The starting design is a 90-residue helical minibinder, and its target is an ATP-grasp domain-containing protein from a Chloroflexota bacterium.

Target: MQAYVAGRPASAAFVADGQRSVVIGLTEQLIGRGELGGRGFAWCGNILPLTSPSGGGNAILTAVEEMVARLTRRFHLRGANGIDLVIGETPEGKAVPYLIEVNPRYTASMELVERAYELNVFSLHLAALDGHLPDFDSRERIAGPYFGKGIVYARRSVTVPQSETASWTAQGRRDVPHPGETIEAGHPVCTVLAEGASRADCWQRLLTGAEAVRHDIGDE

Starting design: MSEELKEAKKEAKEVEKEMKKEFEKYQKKENVDVDDFKEFYMRYMDKLSPLMQKLMQGFLFDDDDEEVVEFWKKVLKDYKKMADFFKRFQ

Folding the sequences together gives this model.
């Protein structure tokens, strides 16, 4: 069992060729967000890129790149991989990443990376197995724009309207349930996406999307 | 090695054996649906990766990890074989 580390939950997506690695996304993880109907440790989505309130994104990214490089050499990682992190602080207020888990696979957090950065992670995975890494620089993206993924959880048992799902897909919602489906309290309804110039703007647009979903299913 | 890690290692070897058996079926086909093979590949990664994750986490703080590294190298060779096979149908 991994020890609990206080701080901001995060994840990094990277591709590796057994010797070198390239970080393709560093995300903030949304955990137990009541605004999305999440409770406890429920994963509610993510925001890309991760913001750093105390030291700038470059320092955190550099530390994550070094961590990933060490893992790649130790385990001879190849292809697409992820790591789960917690961003903690020193007493002096410096942001420090702590490794929680290594995920040698495509992860749910990578969906946002693919959409936001218009990447094909499976293609990058295959290329990396062949020793070819992308010409991708995460530093170019640490100041935004921001992209968000929010899983909207039902607060009570609801039934999806019989006539609504085509319009949900047209609005850009993902993981859309079948018309007439009953969704139990605490279960996912669908996924909303957002983009903003700032983290705050992106977050607010995620909440607006979630409120629209709740209105449409009567779970306000 | 703890009993939890021994169980994970055993299960990971069983999953790899099952994957090789299923991959052999694809290798016998004259034509392979690209999307179907991609889904097979991703399902295998989804089944195996949590087990390998547990094994990697179990030795992050342990010096004696050579057996897990060697098994992971075998998994990566299998990934490479499947990737090379996939390219023949691109």
């Amino acid at each position: 069992m991994q020890a609990y580390v206080a701080g901001r939950p995060a994840s990094a997506a990277f591709v590796a060729d057994g010797q070198r690695s390239v970080v393709i996304g560093l995300t903030e993880q949304l955990i137990g967000r009541g605004e999305l109907g999440g409770r406890g440790f429920a994963w509610c989505g993510n925001i890309l890129p991760l913001t750093s309130p105390s030291g700038g994104g470059n320092a955190i990214l550099t530390a994550v790149e070094e961590m990933v490089a060490r893992l790649t050499r130790r385990f001879h990682l190849r292809g697409a991989n992820g790591i789960d992190l917690v961003i903690g602080e020193t007493p002096e207020g410096k942001a420090v990443p702590y490794l929680i888990e290594v995920n040698p696979r495509y992860t749910a957090s990578m969906e946002l990376v693919e959409r936001a950065y218009e990447l094909n992670v499976f293609s990058l995975h295959l290329a990396a197995l062949d020793g070819h890494l992308p010409d991708f620089d995460s530093r170019e993206r640490i100041a935004g724009p921001y992209f968000g993924k929010g899983i909207v959880y039902a607060r009570r048992s609801v039934t999806v309207p019989q006539s609504e799902t085509a319009s949900w897909t047209a609005q850009g919602r993902r993981d859309v349930p079948h018309p007439g489906e009953t969704i139990e309290a605490g279960h996912p309804v669908c996924t909303v996406l957002a983009e903003g110039a700032s983290r705050a703007d992106c977050w607010q647009r995620l909440l607006t999307g979630a409120e629209a979903v709740r209105h449409d299913i009567g779970d306000e | 090695m703890s009993e939890e890690l021994k169980e994970a290692k055993k299960e990971a070897k069983e999953v790899e054996k099952e994957m090789k058996k299923e991959f052999e079926k694809y290798q016998k086909k004259e034509n392979v649906d690209v999307d179907d093979f991609k889904e097979f590949y991703m399902r295998y990664m989804d089944k195996l990766s949590p087990l390998m994750q547990k094994l990697m986490q179990g030795f992050l703080f342990d010096d004696d990890d050579e057996e897990v590294v060697e098994f992971w190298k075998k998994v990566l060779k299998d990934y490479k074989k499947m990737a090379d096979f996939f390219k023949r149908f691109q």

The binder sits on its second and third helices and the loop between them. They cover two largely hydrophobic target patches, one around F75 and V102 and the other around F122 and L126, with the target's R74, E101, R105 and D130 offering charged partners. All structures and effects here are computed, not measured: each effect comes from comparing predicted interfaces.

Problem: The first trial is D62N+A83P. Binder D62, in the loop, has no steady target contact, while A83, in helix 3, grazes target L126 and L129. What happens to predicted affinity?

Solution: It decreases sharply, and the starting design remains the running best. The variant has no reliable modelled placement. Proline lacks a backbone amide hydrogen and may disrupt helix 3, although this trial cannot separate the two replacements.

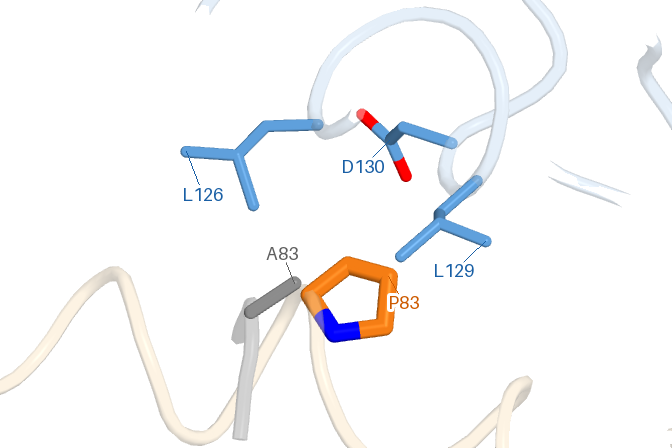
A83P is shown near target L126, L129 and D130, with the old side chain gray, the new one orange and target residues blue. These views use one predicted model apiece and draw its polar contacts as dashes; the text goes by what most predictions agree on, which may be fewer bonds.

Problem: Binder M56, in helix 2, rests against target F75 and V102, and Y79, in helix 3, against target L129. How does M56W+Y79M fare?

Solution: The pair is predicted to be severely damaging and is dropped. No dependable binding arrangement emerges. A rigid tryptophan might crowd the space that flexible methionine fits, but the loss of the tyrosine ring could also matter.

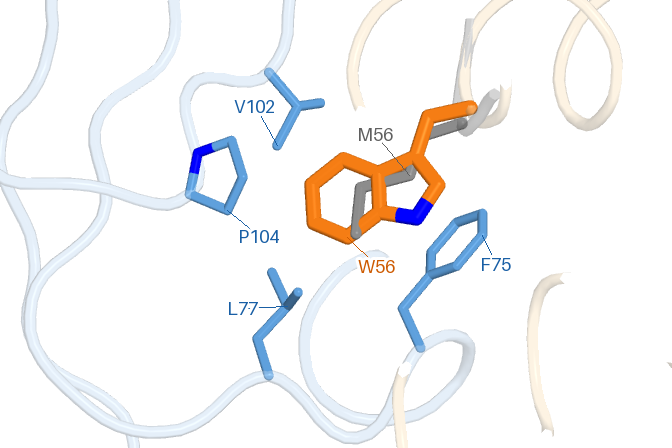
M56W is shown with target F75, L77, V102 and P104.

Problem: Binder M45, in helix 2, lies against target R105 and H125. What does M45W do?

Solution: Predicted affinity is lower, so methionine stays. The variant's position on the target is uncertain, leaving no contacts to interpret. Plausibly, the indole is too bulky for this spot.

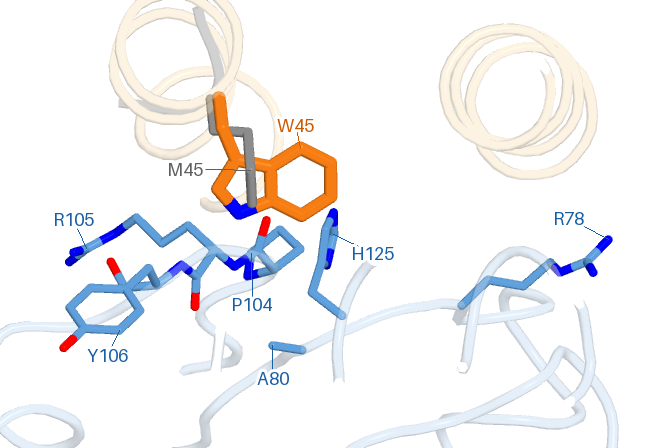
M45W appears among target R78, A80, P104, R105, Y106 and H125.

Problem: Binder F59, at the end of helix 2, packs against target R74 and F75. What follows from F59N?

Solution: Predicted affinity increases, and this variant becomes the running best. The ring's packing is gone, and the backbone of N59 hydrogen-bonds to target R74. A small polar residue may let the helix end settle closer to the arginine.

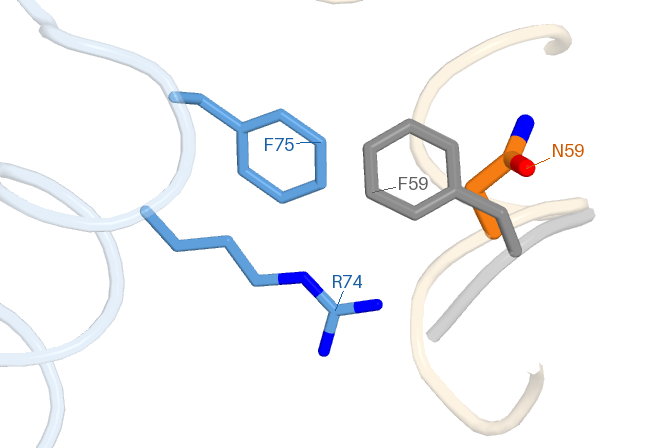
F59N is shown beside target R74 and F75.

Problem: Binder K87, in helix 3, forms a salt bridge with target D130. What is the effect of K87Y?

Solution: It is predicted to be strongly deleterious and is not kept. The complex can no longer be modelled with confidence. Tyrosine cannot supply the positive charge, which probably matters all the more because the binder's acidic D84 is also near target D130.

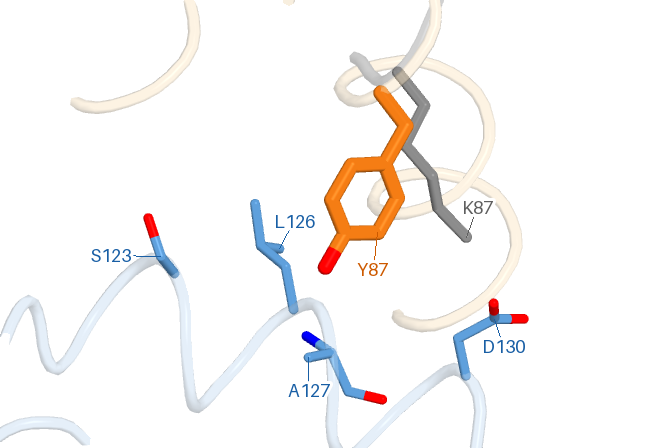
K87Y is drawn with target S123, L126, A127 and D130.

Problem: In helix 2, binder Y41 contacts target F122, H125 and L126 and hydrogen-bonds to H125. Binder Q53 touches and hydrogen-bonds to target E101. What comes of Y41F+Q53M?

Solution: Predicted affinity falls steeply, and the running best stands. No trustworthy placement is found. Both replacements remove a hydrogen-bonding group, a likely cost, but their shares of the loss are unknown.

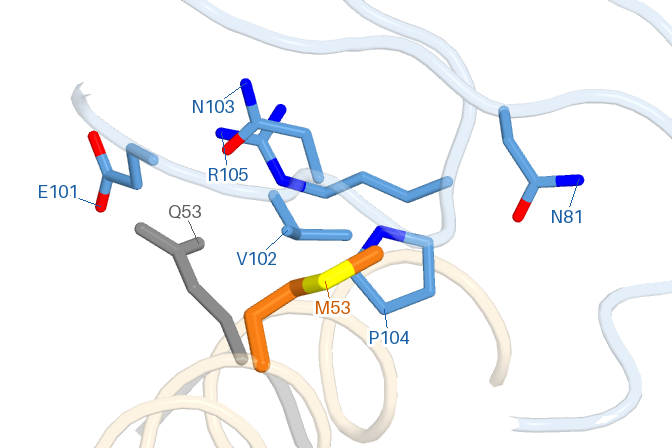
Q53M, overlaid on the earlier design's pose, is shown with target N81, E101, V102, N103, P104 and R105.

Problem: Binder S49, in helix 2, hydrogen-bonds to the backbone of target P104 and touches R105. Binder L76, in helix 3, leans on target R78. How does S49G+L76Q compare?

Solution: Predicted affinity is much higher, making this the running best. G49 only brushes target P104 and R105, while Q76 keeps the R78 contact and hydrogen-bonds to the backbone of target H76 and R78. Binder P50 and Q53 gain contacts with target R105, and binder K80 with target L129. Glutamine may satisfy backbone groups that leucine cannot, and glycine may allow a closer approach, but neither can be credited alone.

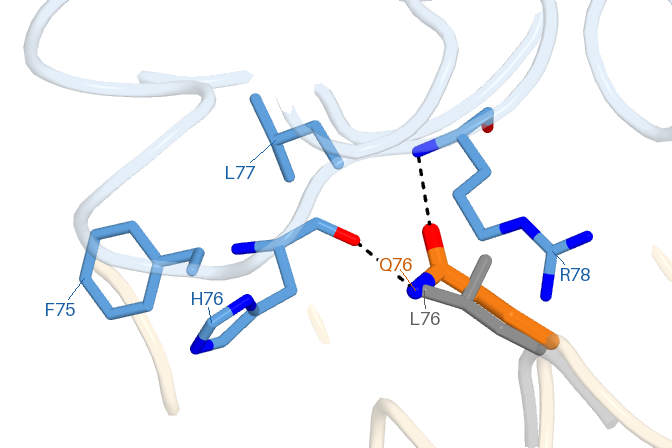
The binder's L76Q is shown with target F75, H76, L77 and R78.

Problem: Binder P50, within helix 2, now packs against target R105. What does P50K bring?

Solution: The replacement is predicted to be beneficial and joins the running best. K50 still lies against target R105, and the backbone of binder L60 gains a hydrogen bond to target R74. Lysine beside arginine offers no charge advantage, so a more regular helix without proline is the likelier explanation.

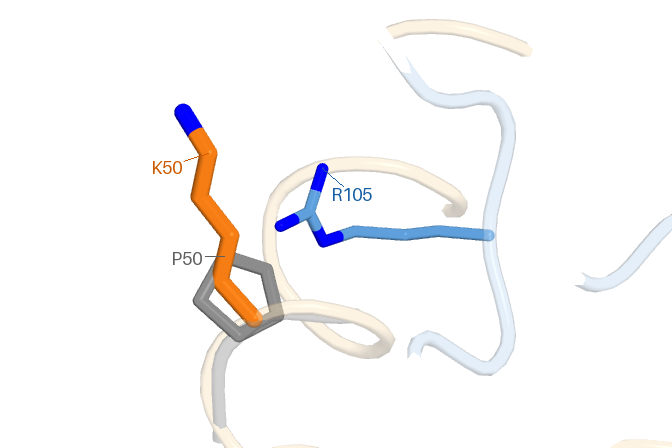
P50K is shown next to target R105.

Problem: Binder Y41 packs against target F122 and H125, hydrogen-bonding to the latter. Binder Q57, also in helix 2, hydrogen-bonds to the backbone of target I100 and touches E101. What about Y41R+Q57F?

Solution: Predicted affinity is far lower, and both are discarded. The binder has no convincing modelled position. Arginine brings charge to a largely hydrophobic patch, and the phenylalanine side chain cannot make glutamine's hydrogen bond; either could be responsible.

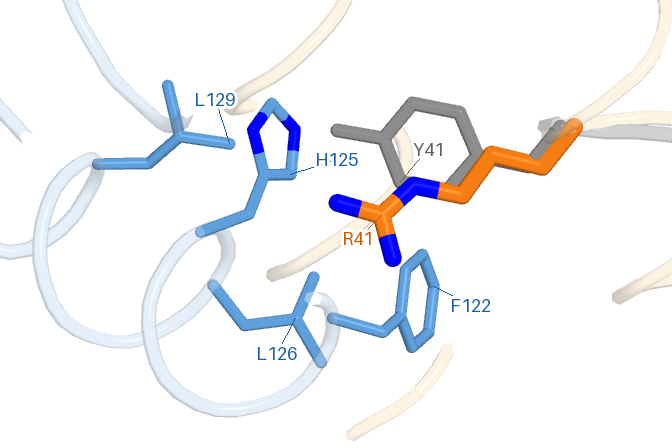
Y41R, overlaid on the earlier design's pose, is shown with target F122, H125, L126 and L129.

Problem: Binder F86, in helix 3, contacts target F122 and L126. What results from F86L?

Solution: It is predicted to be neutral, and the running best keeps F86. Leucine touches only target F122, and the backbones of binder L60 and D62 lose their hydrogen bonds to target R74. A smaller hydrophobic side chain seems sufficient here.

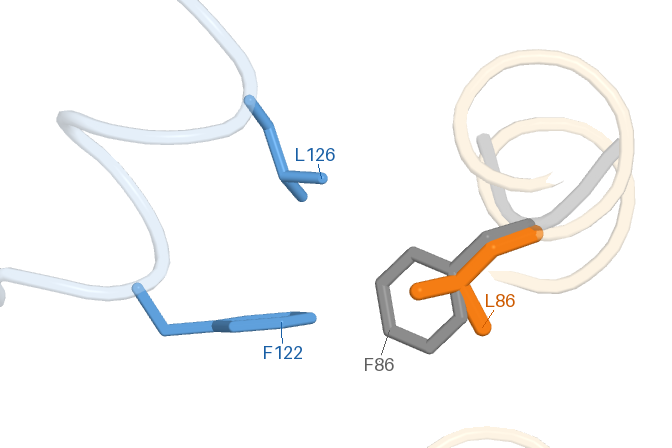
F86L is shown with target F122 and L126.

Problem: Binder L60, in the loop, touches target L99 and bonds through its backbone to R74. How does L60W perform?

Solution: Predicted affinity is about the same, so leucine stays. Tryptophan spreads over target L71, L99, I100 and V102. Binder D46 gains a salt bridge with target R105, and binder Q53 reaches target V102. However, hydrogen bonds from binder positions 60 and 62 to target R74, and from Q53 to target R105, disappear. The gains and losses may cancel.

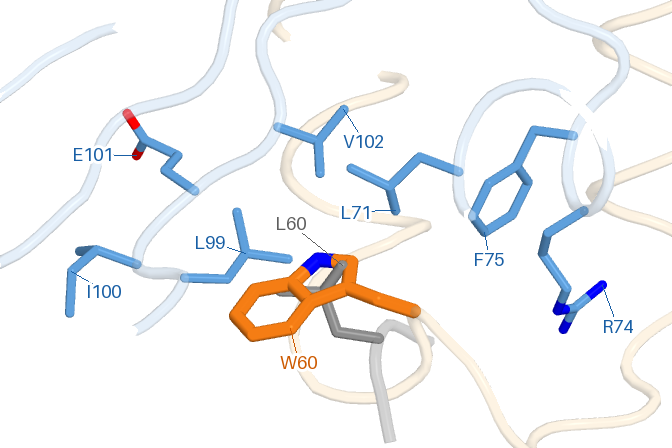
L60W is drawn with target L71, R74, F75, L99, I100, E101 and V102.

Problem: The backbone of binder D62 hydrogen-bonds to target R74, and binder K87 pairs with target D130. What does D62N+K87R do?

Solution: The pair is predicted to be tolerated, without a gain, and is not carried forward. N62 keeps the backbone bond. R87 preserves the salt bridge, packs against target L126 and hydrogen-bonds to its backbone, while binder Y79 gains contact with target L129. Set beside K87Y, this suggests that positive charge is what position 87 needs. It also points to A83P as the cause of the first trial's loss, though the background differs.

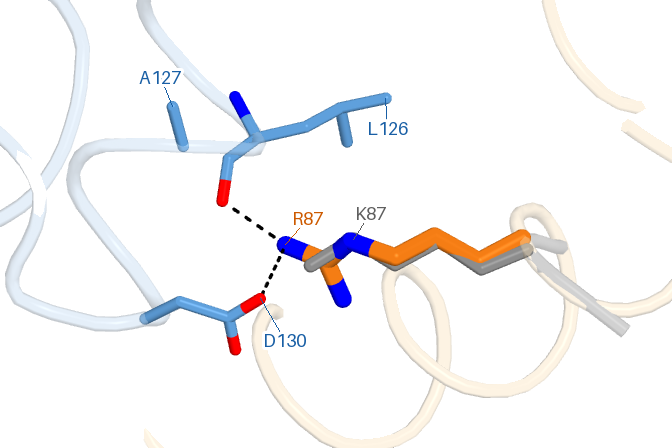
K87R is shown with target L126, A127 and D130.

Problem: Binder M56 now nestles against target F75, V102 and P104. What is the consequence of M56N?

Solution: Predicted affinity decreases, and methionine is retained. Asparagine makes no steady target contact. Binder M52 reaches target P104, but binder Q57 loses its hydrogen bond to target I100, and N59 and L60 lose theirs to target R74. A short polar side chain probably leaves this hydrophobic patch unfilled and loosens its neighbours.

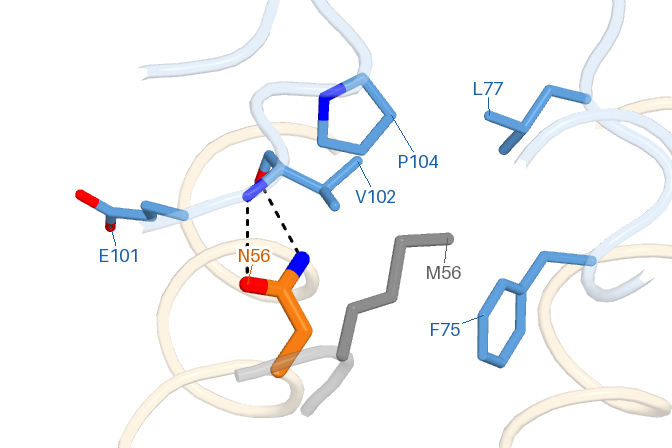
M56N appears with target F75, L77, E101, V102 and P104.

Problem: Binder Y79 only skims target H125 and L129 in the running best. What happens with Y79I?

Solution: It is predicted to be deleterious and is set aside. Isoleucine just grazes target L129. Binder K73 gains a hydrogen bond to target H76, but binder M45 loses contact with target R105 and H125, and binder Q76 with target L77. Tyrosine may support neighbouring side chains in a way that its own light contacts do not reveal.

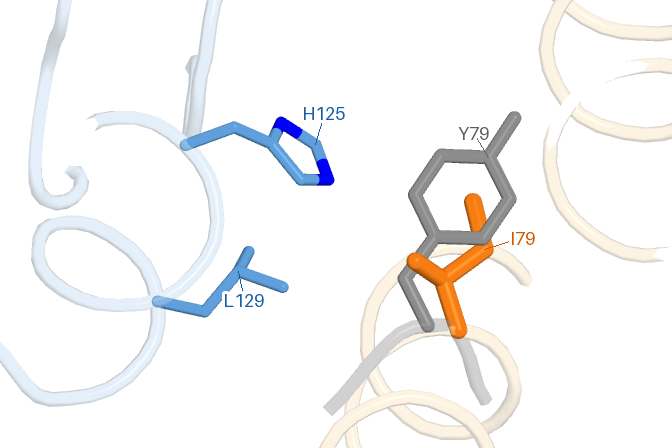
Y79I is shown near target H125 and L129.

Problem: Binder K29 sits in a loop with no steady target contact. How does K29M fare?

Solution: Predicted affinity is essentially unchanged, and lysine stays. Methionine makes no steady contact either, as expected away from the interface.

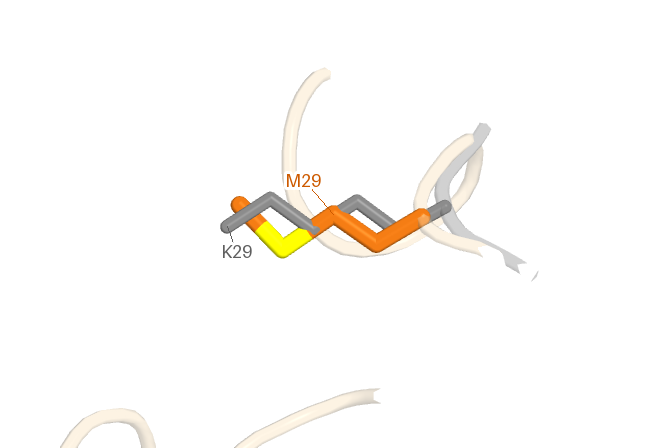
K29M is shown with no target residue close enough to draw.

Problem: Binder D46, in helix 2, lightly brushes target R105. What is the effect of D46T?

Solution: The replacement is predicted to be neutral and is not adopted. Threonine touches target R105 just as lightly, suggesting that the aspartate's charge contributes little.

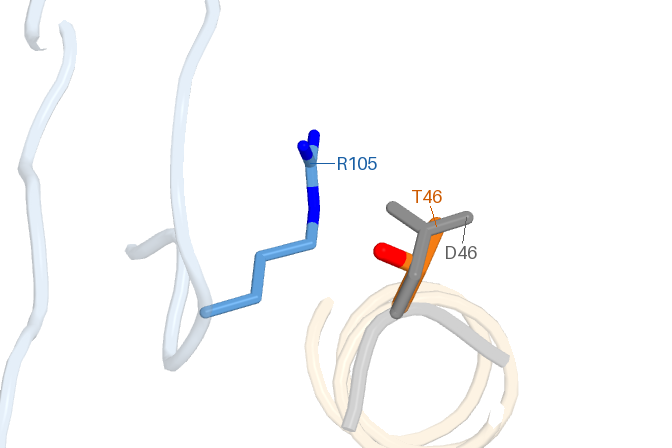
D46T is shown beside target R105.

The overall best design carries S49G+P50K+F59N+L76Q. Its interface is modelled with confidence, and its predicted affinity is far higher than that of the starting design.

Final design: MSEELKEAKKEAKEVEKEMKKEFEKYQKKENVDVDDFKEFYMRYMDKLGKLMQKLMQGNLFDDDDEEVVEFWKKVQKDYKKMADFFKRFQ

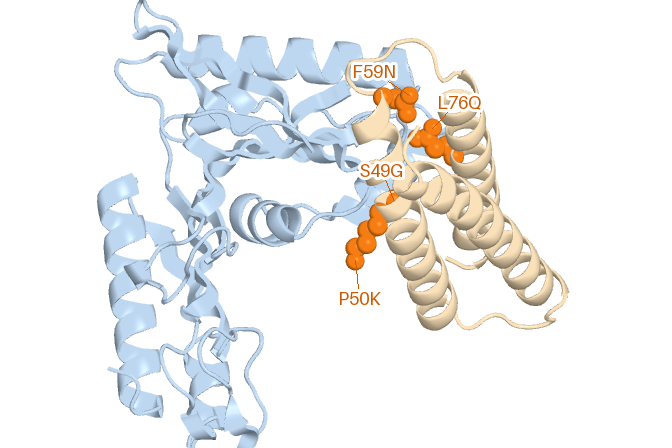
The whole final complex shows the target in pale blue and the binder in pale orange, with side chains that differ from the start as orange spheres.

Against this target, the predictions favor flexible hydrophobic side chains at the centre of the interface: binder M45 against target R105 and H125, and binder M56 against target F75, V102 and P104. They favor a positive charge at binder position 87 for target D130, a small polar residue at 59 near target R74, lysine over proline at 50, and tyrosine over isoleucine at 79. Glutamine at binder 76, which bonds to the target backbone, is favored together with glycine at 49. Binder Y41, Q53 and Q57 appear worth keeping for their hydrogen bonds to target H125, E101 and I100, although they were only replaced in pairs. Binder positions 60 and 86 accept the other hydrophobic side chains tried, and 29 and 46 appear permissive.

The predictions argue against tryptophan at binder 45, a short polar residue at 56 and loss of the charge at 87. On evidence from paired replacements, they also discourage tryptophan at 56 and proline at 83.